The target was a DUF922 domain-containing protein from Gillisia.

Target sequence: MKTLFFLLVLSISSLAFAQSEDLKIYWSEETHLTWEDFKGVPLEKTLFHANTNTGLSYSWGLKGTSQRMELDYKVETFFYPEQSWVQPASKSEYLLKHEQLHFDISELHARKLRKLLANVDGSKLNKDSRDYLNKLYEKIDKERSAMQKAFDKESNHSLNTEAELKWQKFVEDELTKLEEFS

Starting minibinder sequence: MSEEIRELLEGLPIPPDAIPIKVEEVEENGANIFTLELPNLPVLIRKEGEEIELRVHIERPWRPGEEPR

Predicted structure:
């Protein structure tokens, strides 16, 4: 059946998309969010002006024989338009940069994960090492969540403009340091 | 499920009480494909003769105040 070939050829990430009908926008250097990308309905009785739903997709594969295995991996950073929203009266370039930074923080952690994966020796991937690949993701995802929360806390959800500028510079610098892992 | 597939799964952090979303085993193009989908850990194992392919996919979103902790 063609669906099975599609799942096999296009990777496990394609299978995950078949189980989810949510649209995703993948992070790229050339594509920045616009308010038209925030398609969700604002939560009722919230003080927040916007919400960004962003995350990481991580696939790894081992292929070969018991004598020789090769590791491949793919890390992608995504934004969910239908799970992200903005209060219409709050739309501004300033707020958009704040929400974009949440997306950029996710990409920063994707680059950190790609860097860690580039250092993995495929020849050492036994059953304990397979668990290691999953633990790399869990470590990075925990760090991503913590940085996302720290950004919102320190910037008071965009209301502290000095903190916002410091965070913008910090994330930009960190992304540049890891540019080769984009 | 063959013993070889079970051994490949032992290196994965699968919760012992996990309830799979999907369990599927298919033969296609001379390969035996085993698919196990858990809420956050889809796994594909393909065996074709002595060739083995194991693939794992993990996807986790983040939302302010709504992310699992």
């Amino acid at each position: 059946m063609k669906t099975l070939f599609f799942l096999l050829v296009l990777s496990i990430s394609s299978l995950a998309f078949a189980q989810s009908e949510d649209l995703k926008i993948y992070w790229s250097e050339e594509t920045h969010l616009t308010w038209e990308d925030f398609k969700g309905v604002p939560l009722e009785k919230t003080l927040f002006h916007a919400n960004t739903n962003t995350g990481l997709s991580y696939s790894w594969g081992l292929k070969g024989t018991s004598q020789r295995m090769e590791l491949d991996y793919k890390v992608e950073t995504f934004f969910y338009p239908e799970q992200s929203w903005v209060q219409p009266a709050s739309k501004s370039e300033y707020l958009l940069k704040h929400e974009q930074l949440h997306f950029d923080i996710s990409e920063l952690h994707a680059r950190k994960l790609r860097k860690l994966l580039a250092n993995v020796d495929g020849s050492k991937l036994n059953k304990d090492s397979r668990d290691y690949l999953n633990k790399l993701y869990e470590k990075i995802d925990k760090e991503r969540s913590a940085m996302q929360k720290a950004f919102d806390k320190e910037s008071n959800h965009s209301l502290n403009t000095e903190a916002e500028l410091k965070w913008q510079k910090f994330v930009e610098d960190e992304l540049t340091k890891l540019e080769e892992f984009s | 499920m063959s013993e070889e597939i079970r051994e490949l799964l032992e290196g994965l952090p699968i919760p012992p009480d996990a309830i799979p979303i999907k369990v599927e085993e298919v033969e296609e193009n001379g390969a035996n494909i085993f698919t196990l989908e858990l809420p956050n850990l889809p796994v594909l194992i393909r065996k074709e003769g002595e060739e083995i392919e194991l693939r794992v996919h993990i996807e986790r979103p983040w939302r302010p105040g709504e992310e699992p902790r």

All structures and binding outcomes here were computed predictions, not measurements.

Relative to the starting design, the first incumbent, p.Arg46Ile with p.Arg55His was predicted to strongly disfavor complex formation. Binder Arg55 had rested against target Gly61 and formed a salt bridge with target Asp72, while binder Arg46 had no lasting contact. The candidate could not be placed on the target with confidence. Histidine, shorter and mostly uncharged, would plausibly lose the bridge, though either substitution could have been responsible.

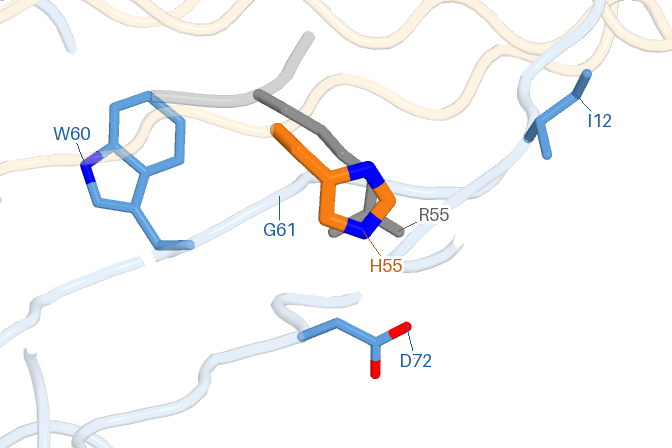
The p.Arg55His site, with the old side chain in gray, the new one in orange, and target Ile12, Trp60, Gly61 and Asp72 in blue. Here and below, any dashes link polar atoms that lie close in one sampled model; some don't hold up in repeat predictions, and the text doesn't count them.

On a quick pass, p.Ile45Val seemed binding-neutral in the prediction. Neither side chain at this strand position made a persistent contact with the target. Binder Ile52 picked up packing against target Met69, without evident benefit, and the incumbent stayed.

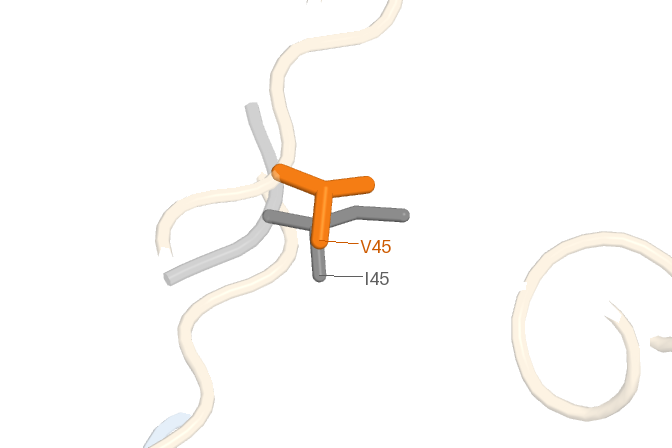
The p.Ile45Val site, with no target residue near enough to draw.

The candidate carrying p.Arg55Gln and p.Arg63Tyr looked, as modelled, like a step backward. In a shifted pose, binder Tyr63 lay against target Asn53, but binder Gln55 only grazed target Trp60 and Gly61, and the salt bridge to Asp72 was gone. Both candidates lacking Arg55 had now fared poorly, suggesting that its charge mattered, although neither changed it alone.

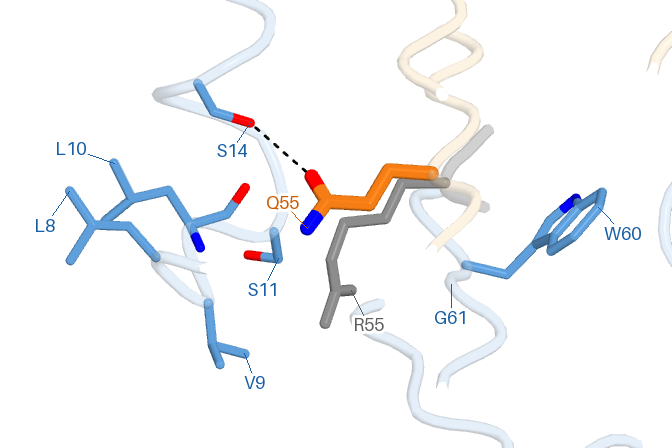
The p.Arg55Gln site, with target residues including Trp60 and Gly61.

Here is what p.Ile52Val with p.Arg60Leu did to the binder: it lowered predicted affinity. No reliable pose emerged. In the incumbent, binder Ile52 had paired its backbone with target Gly64. Binder Arg60 had made backbone hydrogen bonds to target Leu56, Tyr137 and Arg144, packed against Tyr137 and Asp141, and formed a salt bridge with Glu138. Leucine offered no charge to complement that acidic stretch of target helix.

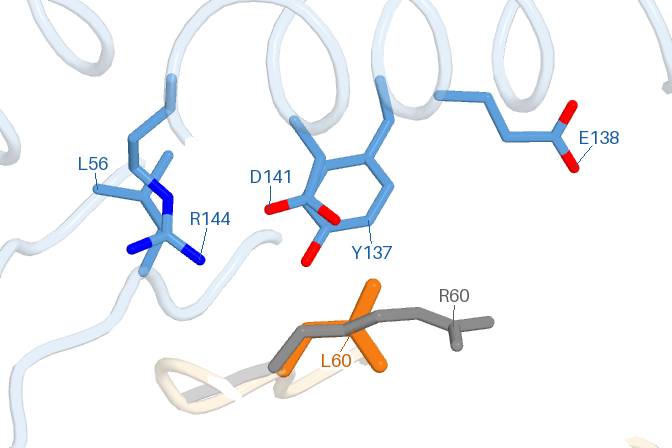
The p.Arg60Leu site, with target Leu56, Tyr137, Glu138, Asp141 and Arg144.

Compared with the incumbent, p.Pro61Leu was predicted to disfavor complex formation. Binder Pro61 had sat against target Tyr80, and with leucine the binder's placement became uncertain. The larger, branched side chain may have fitted poorly where the compact ring had been.

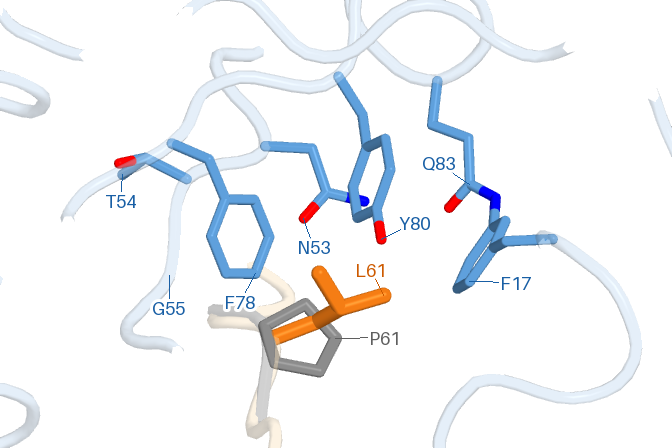
The p.Pro61Leu site, with target residues including Gly55, Phe78 and Tyr80.

In brief, p.Gly11Asn with p.Glu53Tyr seemed to hurt predicted binding badly. Binder Gly11, in a loop, had brushed target Lys127, Arg130 and Asp131, while binder Glu53 had lain along target Lys63. Asparagine may have strained the loop, or tyrosine may have removed a favorable charge beside the lysine. Without a trustworthy pose or separate substitutions, the cause remained open.

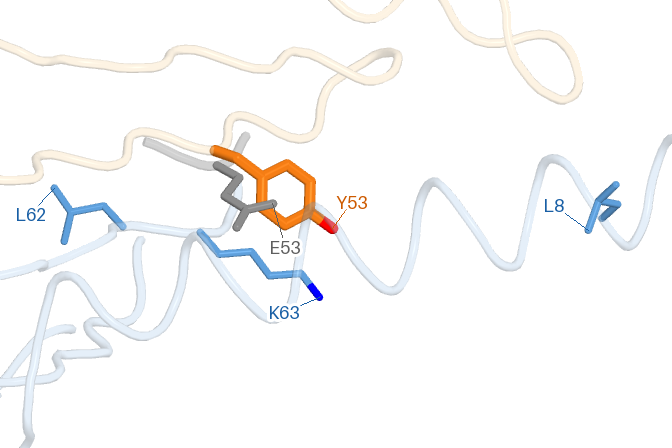
The p.Glu53Tyr site, with target Leu8, Leu62 and Lys63.

Taken alone, p.Ile52Val looked like a wash in the prediction. Valine, also beta-branched and well suited to strands, preserved the backbone hydrogen bond with target Gly64. This pointed to p.Arg60Leu as the likelier cause of the earlier pair's decline, and showed how a neutral result could help interpret a double substitution.

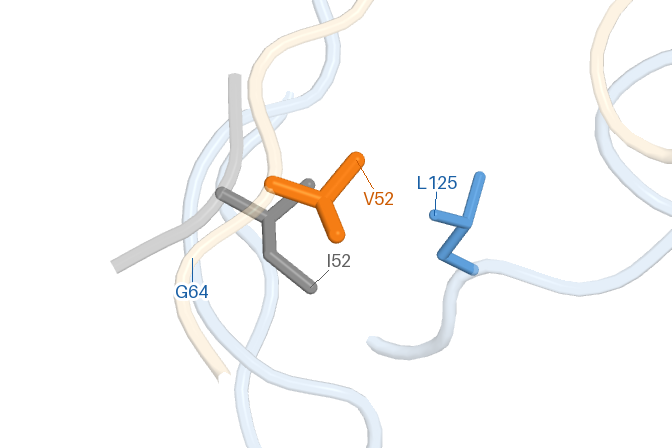
The p.Ile52Val site, with target Gly64 and Leu125.

Together, p.Glu37Leu and p.Ile58Val left computed affinity about unchanged. Binder Val58 kept its backbone bond with target Tyr58 and its packing against Tyr137, but no longer packed against Tyr58. Binder Leu37 reached target Ile12, where glutamate had made no stable contact, and other binder residues also met the target's N-terminal segment. These changes may have cancelled out or simply mattered little.

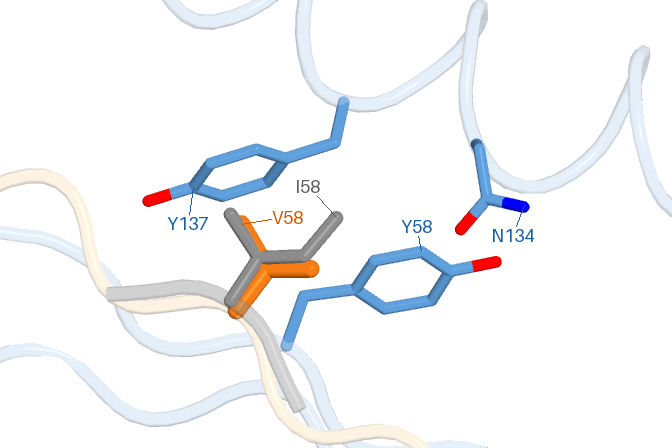
The p.Ile58Val site, with target Tyr58, Asn134 and Tyr137.

Relative to the incumbent, p.Glu37Thr with p.Pro61Ala seemed to leave modelled complex formation unaffected. Binder position 37 stayed out of steady contact, while Ala61 retained packing against target Tyr80 and added Phe78. Since alanine was tolerated here, leucine's earlier difficulty probably reflected its bulk more than a need for proline.

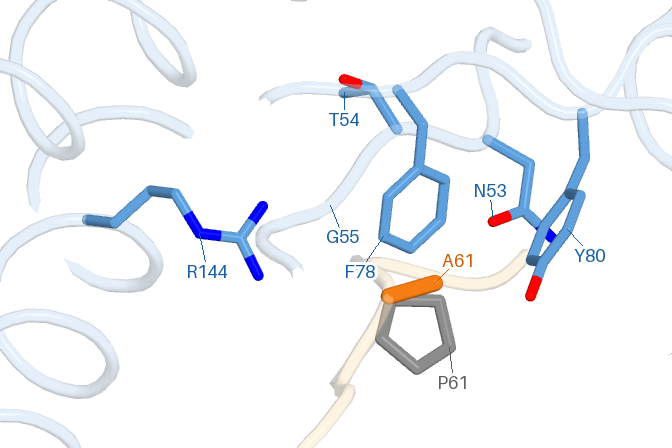
The p.Pro61Ala site, with target residues including Phe78 and Tyr80.

At a glance, p.Glu28Ser with p.Ile52Gly appeared very damaging to predicted binding. Binder Glu28 had touched target Phe5, and binder Ile52 had bonded to target Gly64, but the candidate found no convincing pose. Glycine, unlike the tolerated valine, is flexible and a poor strand former, so it may have frayed the pairing. A contribution from p.Glu28Ser could not be excluded.

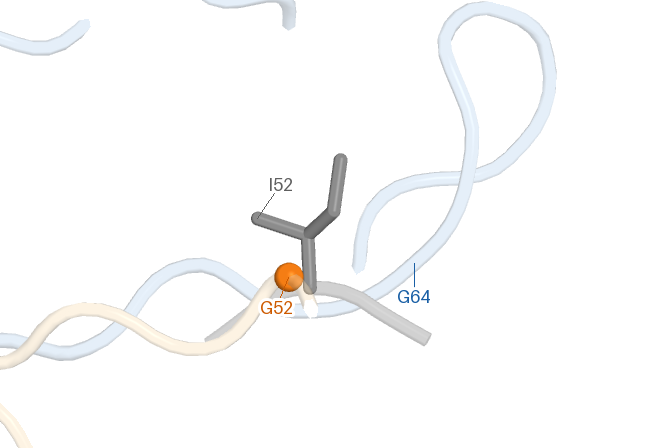
The p.Ile52Gly site, with target Gly64.

The p.Glu50Asp candidate looked, by computation, no better or worse than the incumbent. Both acidic side chains merely skimmed target Gly64 and Thr65 from a binder loop. A new contact between binder Glu67 and target Lys149 brought no clear advantage.

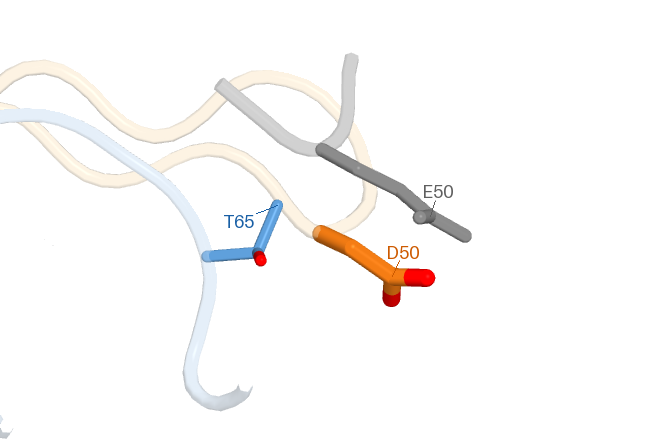
The p.Glu50Asp site, with target Thr65.

The effect of p.Val56Met with p.Trp62His was to keep expected affinity roughly level. Binder Met56 preserved both backbone pairing and packing with target Trp60. Binder Trp62 had bonded to the backbone of target Thr54 and lain against His102, Ser145 and Gln148, whereas histidine made only a backbone hydrogen bond to target Asn53. The pose shifted, and binder Pro13 and Arg60 lost contacts too. The contacts did not explain why this cost so little. The starting design remained the incumbent.

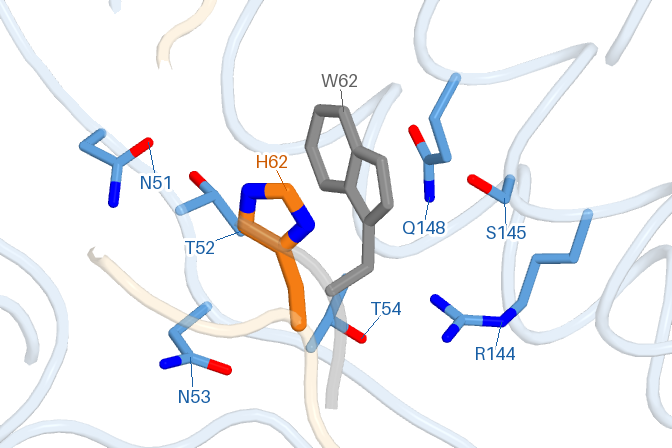
The p.Trp62His site, with target residues including Asn53, Thr54, Ser145 and Gln148.

Against the incumbent, p.Glu24Ser with p.Pro64Arg was predicted to favor complex formation. Binder position 24 had no steady contact before or after. In the loop following the pairing strand, binder Pro64 had scarcely reached the target. Arg64 formed salt bridges with target Glu99 and Asp152, hydrogen-bonded to His102 and the Ala50 backbone, and packed against Phe48 and His157.

A long, positive side chain suited this acidic site and probably supplied the gain, although it was never tested alone. The pose also shifted, bringing binder Glu37 and Pro42 against target Phe17 and removing the bond from binder Arg60 to target Tyr137. Both substitutions were carried forward in the new incumbent.

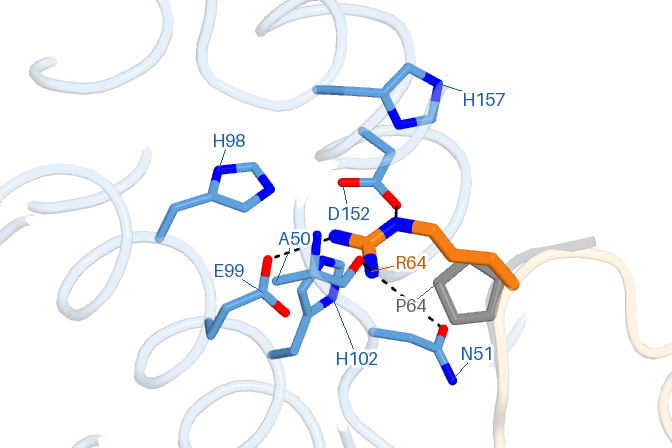
The p.Pro64Arg site, with target residues including Ala50, Glu99, His102, Asp152 and His157.

In short, p.Pro42Arg seemed to help predicted binding greatly. Arginine lay against target Phe17, as proline had, so the local contact did not account for the size of the gain. Elsewhere, binder Leu8 and Ile52 now met target Leu125, with Ile52 leaving target Ser66, and binder Arg64 added packing against target Asn51. Proline restricts the backbone and lacks an amide hydrogen, so replacing it in a strand may have let the binder settle better. This candidate became the incumbent.

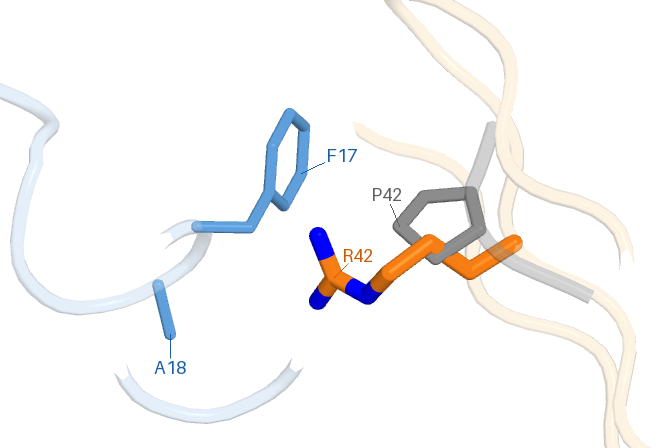
The p.Pro42Arg site, with target Phe17 and Ala18.

The candidate with p.Ile21Leu and p.Pro68Asp looked like a draw in the model. Neither binder position, one in a strand and one in the tail, held a target contact before or after, and neither substitution was kept.

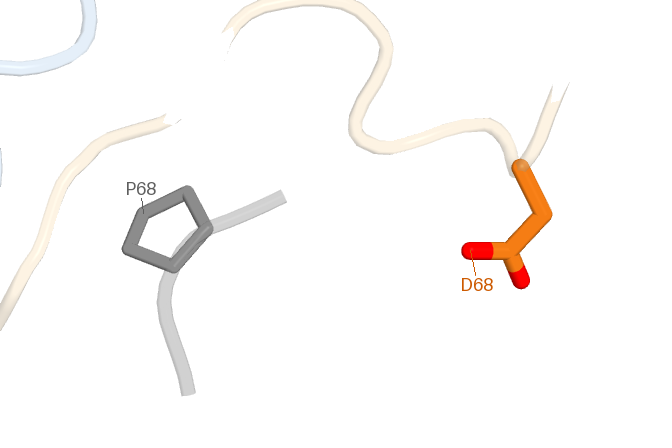
The p.Pro68Asp site, with the old binder laid onto the new pose and no target residue near enough to draw.

The best design overall carried p.Glu24Ser, p.Pro42Arg and p.Pro64Arg. It was predicted to bind far better than the start, with a confidently modelled interface.

Final sequence: MSEEIRELLEGLPIPPDAIPIKVSEVEENGANIFTLELPNLRVLIRKEGEEIELRVHIERPWRRGEEPR

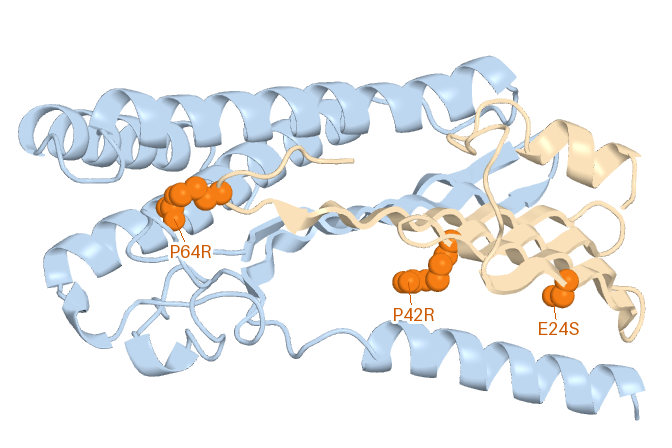
The whole final complex, with the target in pale blue, the binder in pale orange and the side chains that differ from the start as orange spheres.

The predictions favored a binder whose strand from Ile52 to Trp62 paired, backbone to backbone, with the target strand from Gly64 back to Thr54. On that binder strand, they supported a beta-branched residue at 52, hydrophobic residues at 54, 56 and 58 against target Trp60 and Tyr137, and a compact residue at 61 beside target Tyr80. Arginine appeared preferable at binder position 55, opposite target Asp72, and at 60, along the target helix. Binder Glu59, never varied, bridged to target Lys24, while binder position 62 tolerated histidine as well as tryptophan.

Beyond the strand, the predictions favored arginine at binder position 64, reaching target Glu99 and Asp152, and arginine over proline at 42, the only gain traced to a single substitution. They argued against leucine at binder position 61 and probably at 60. With less certainty, because the substitutions came in pairs, they also argued against glycine at 52, losing Arg55, and combining asparagine at 11 with tyrosine at 53.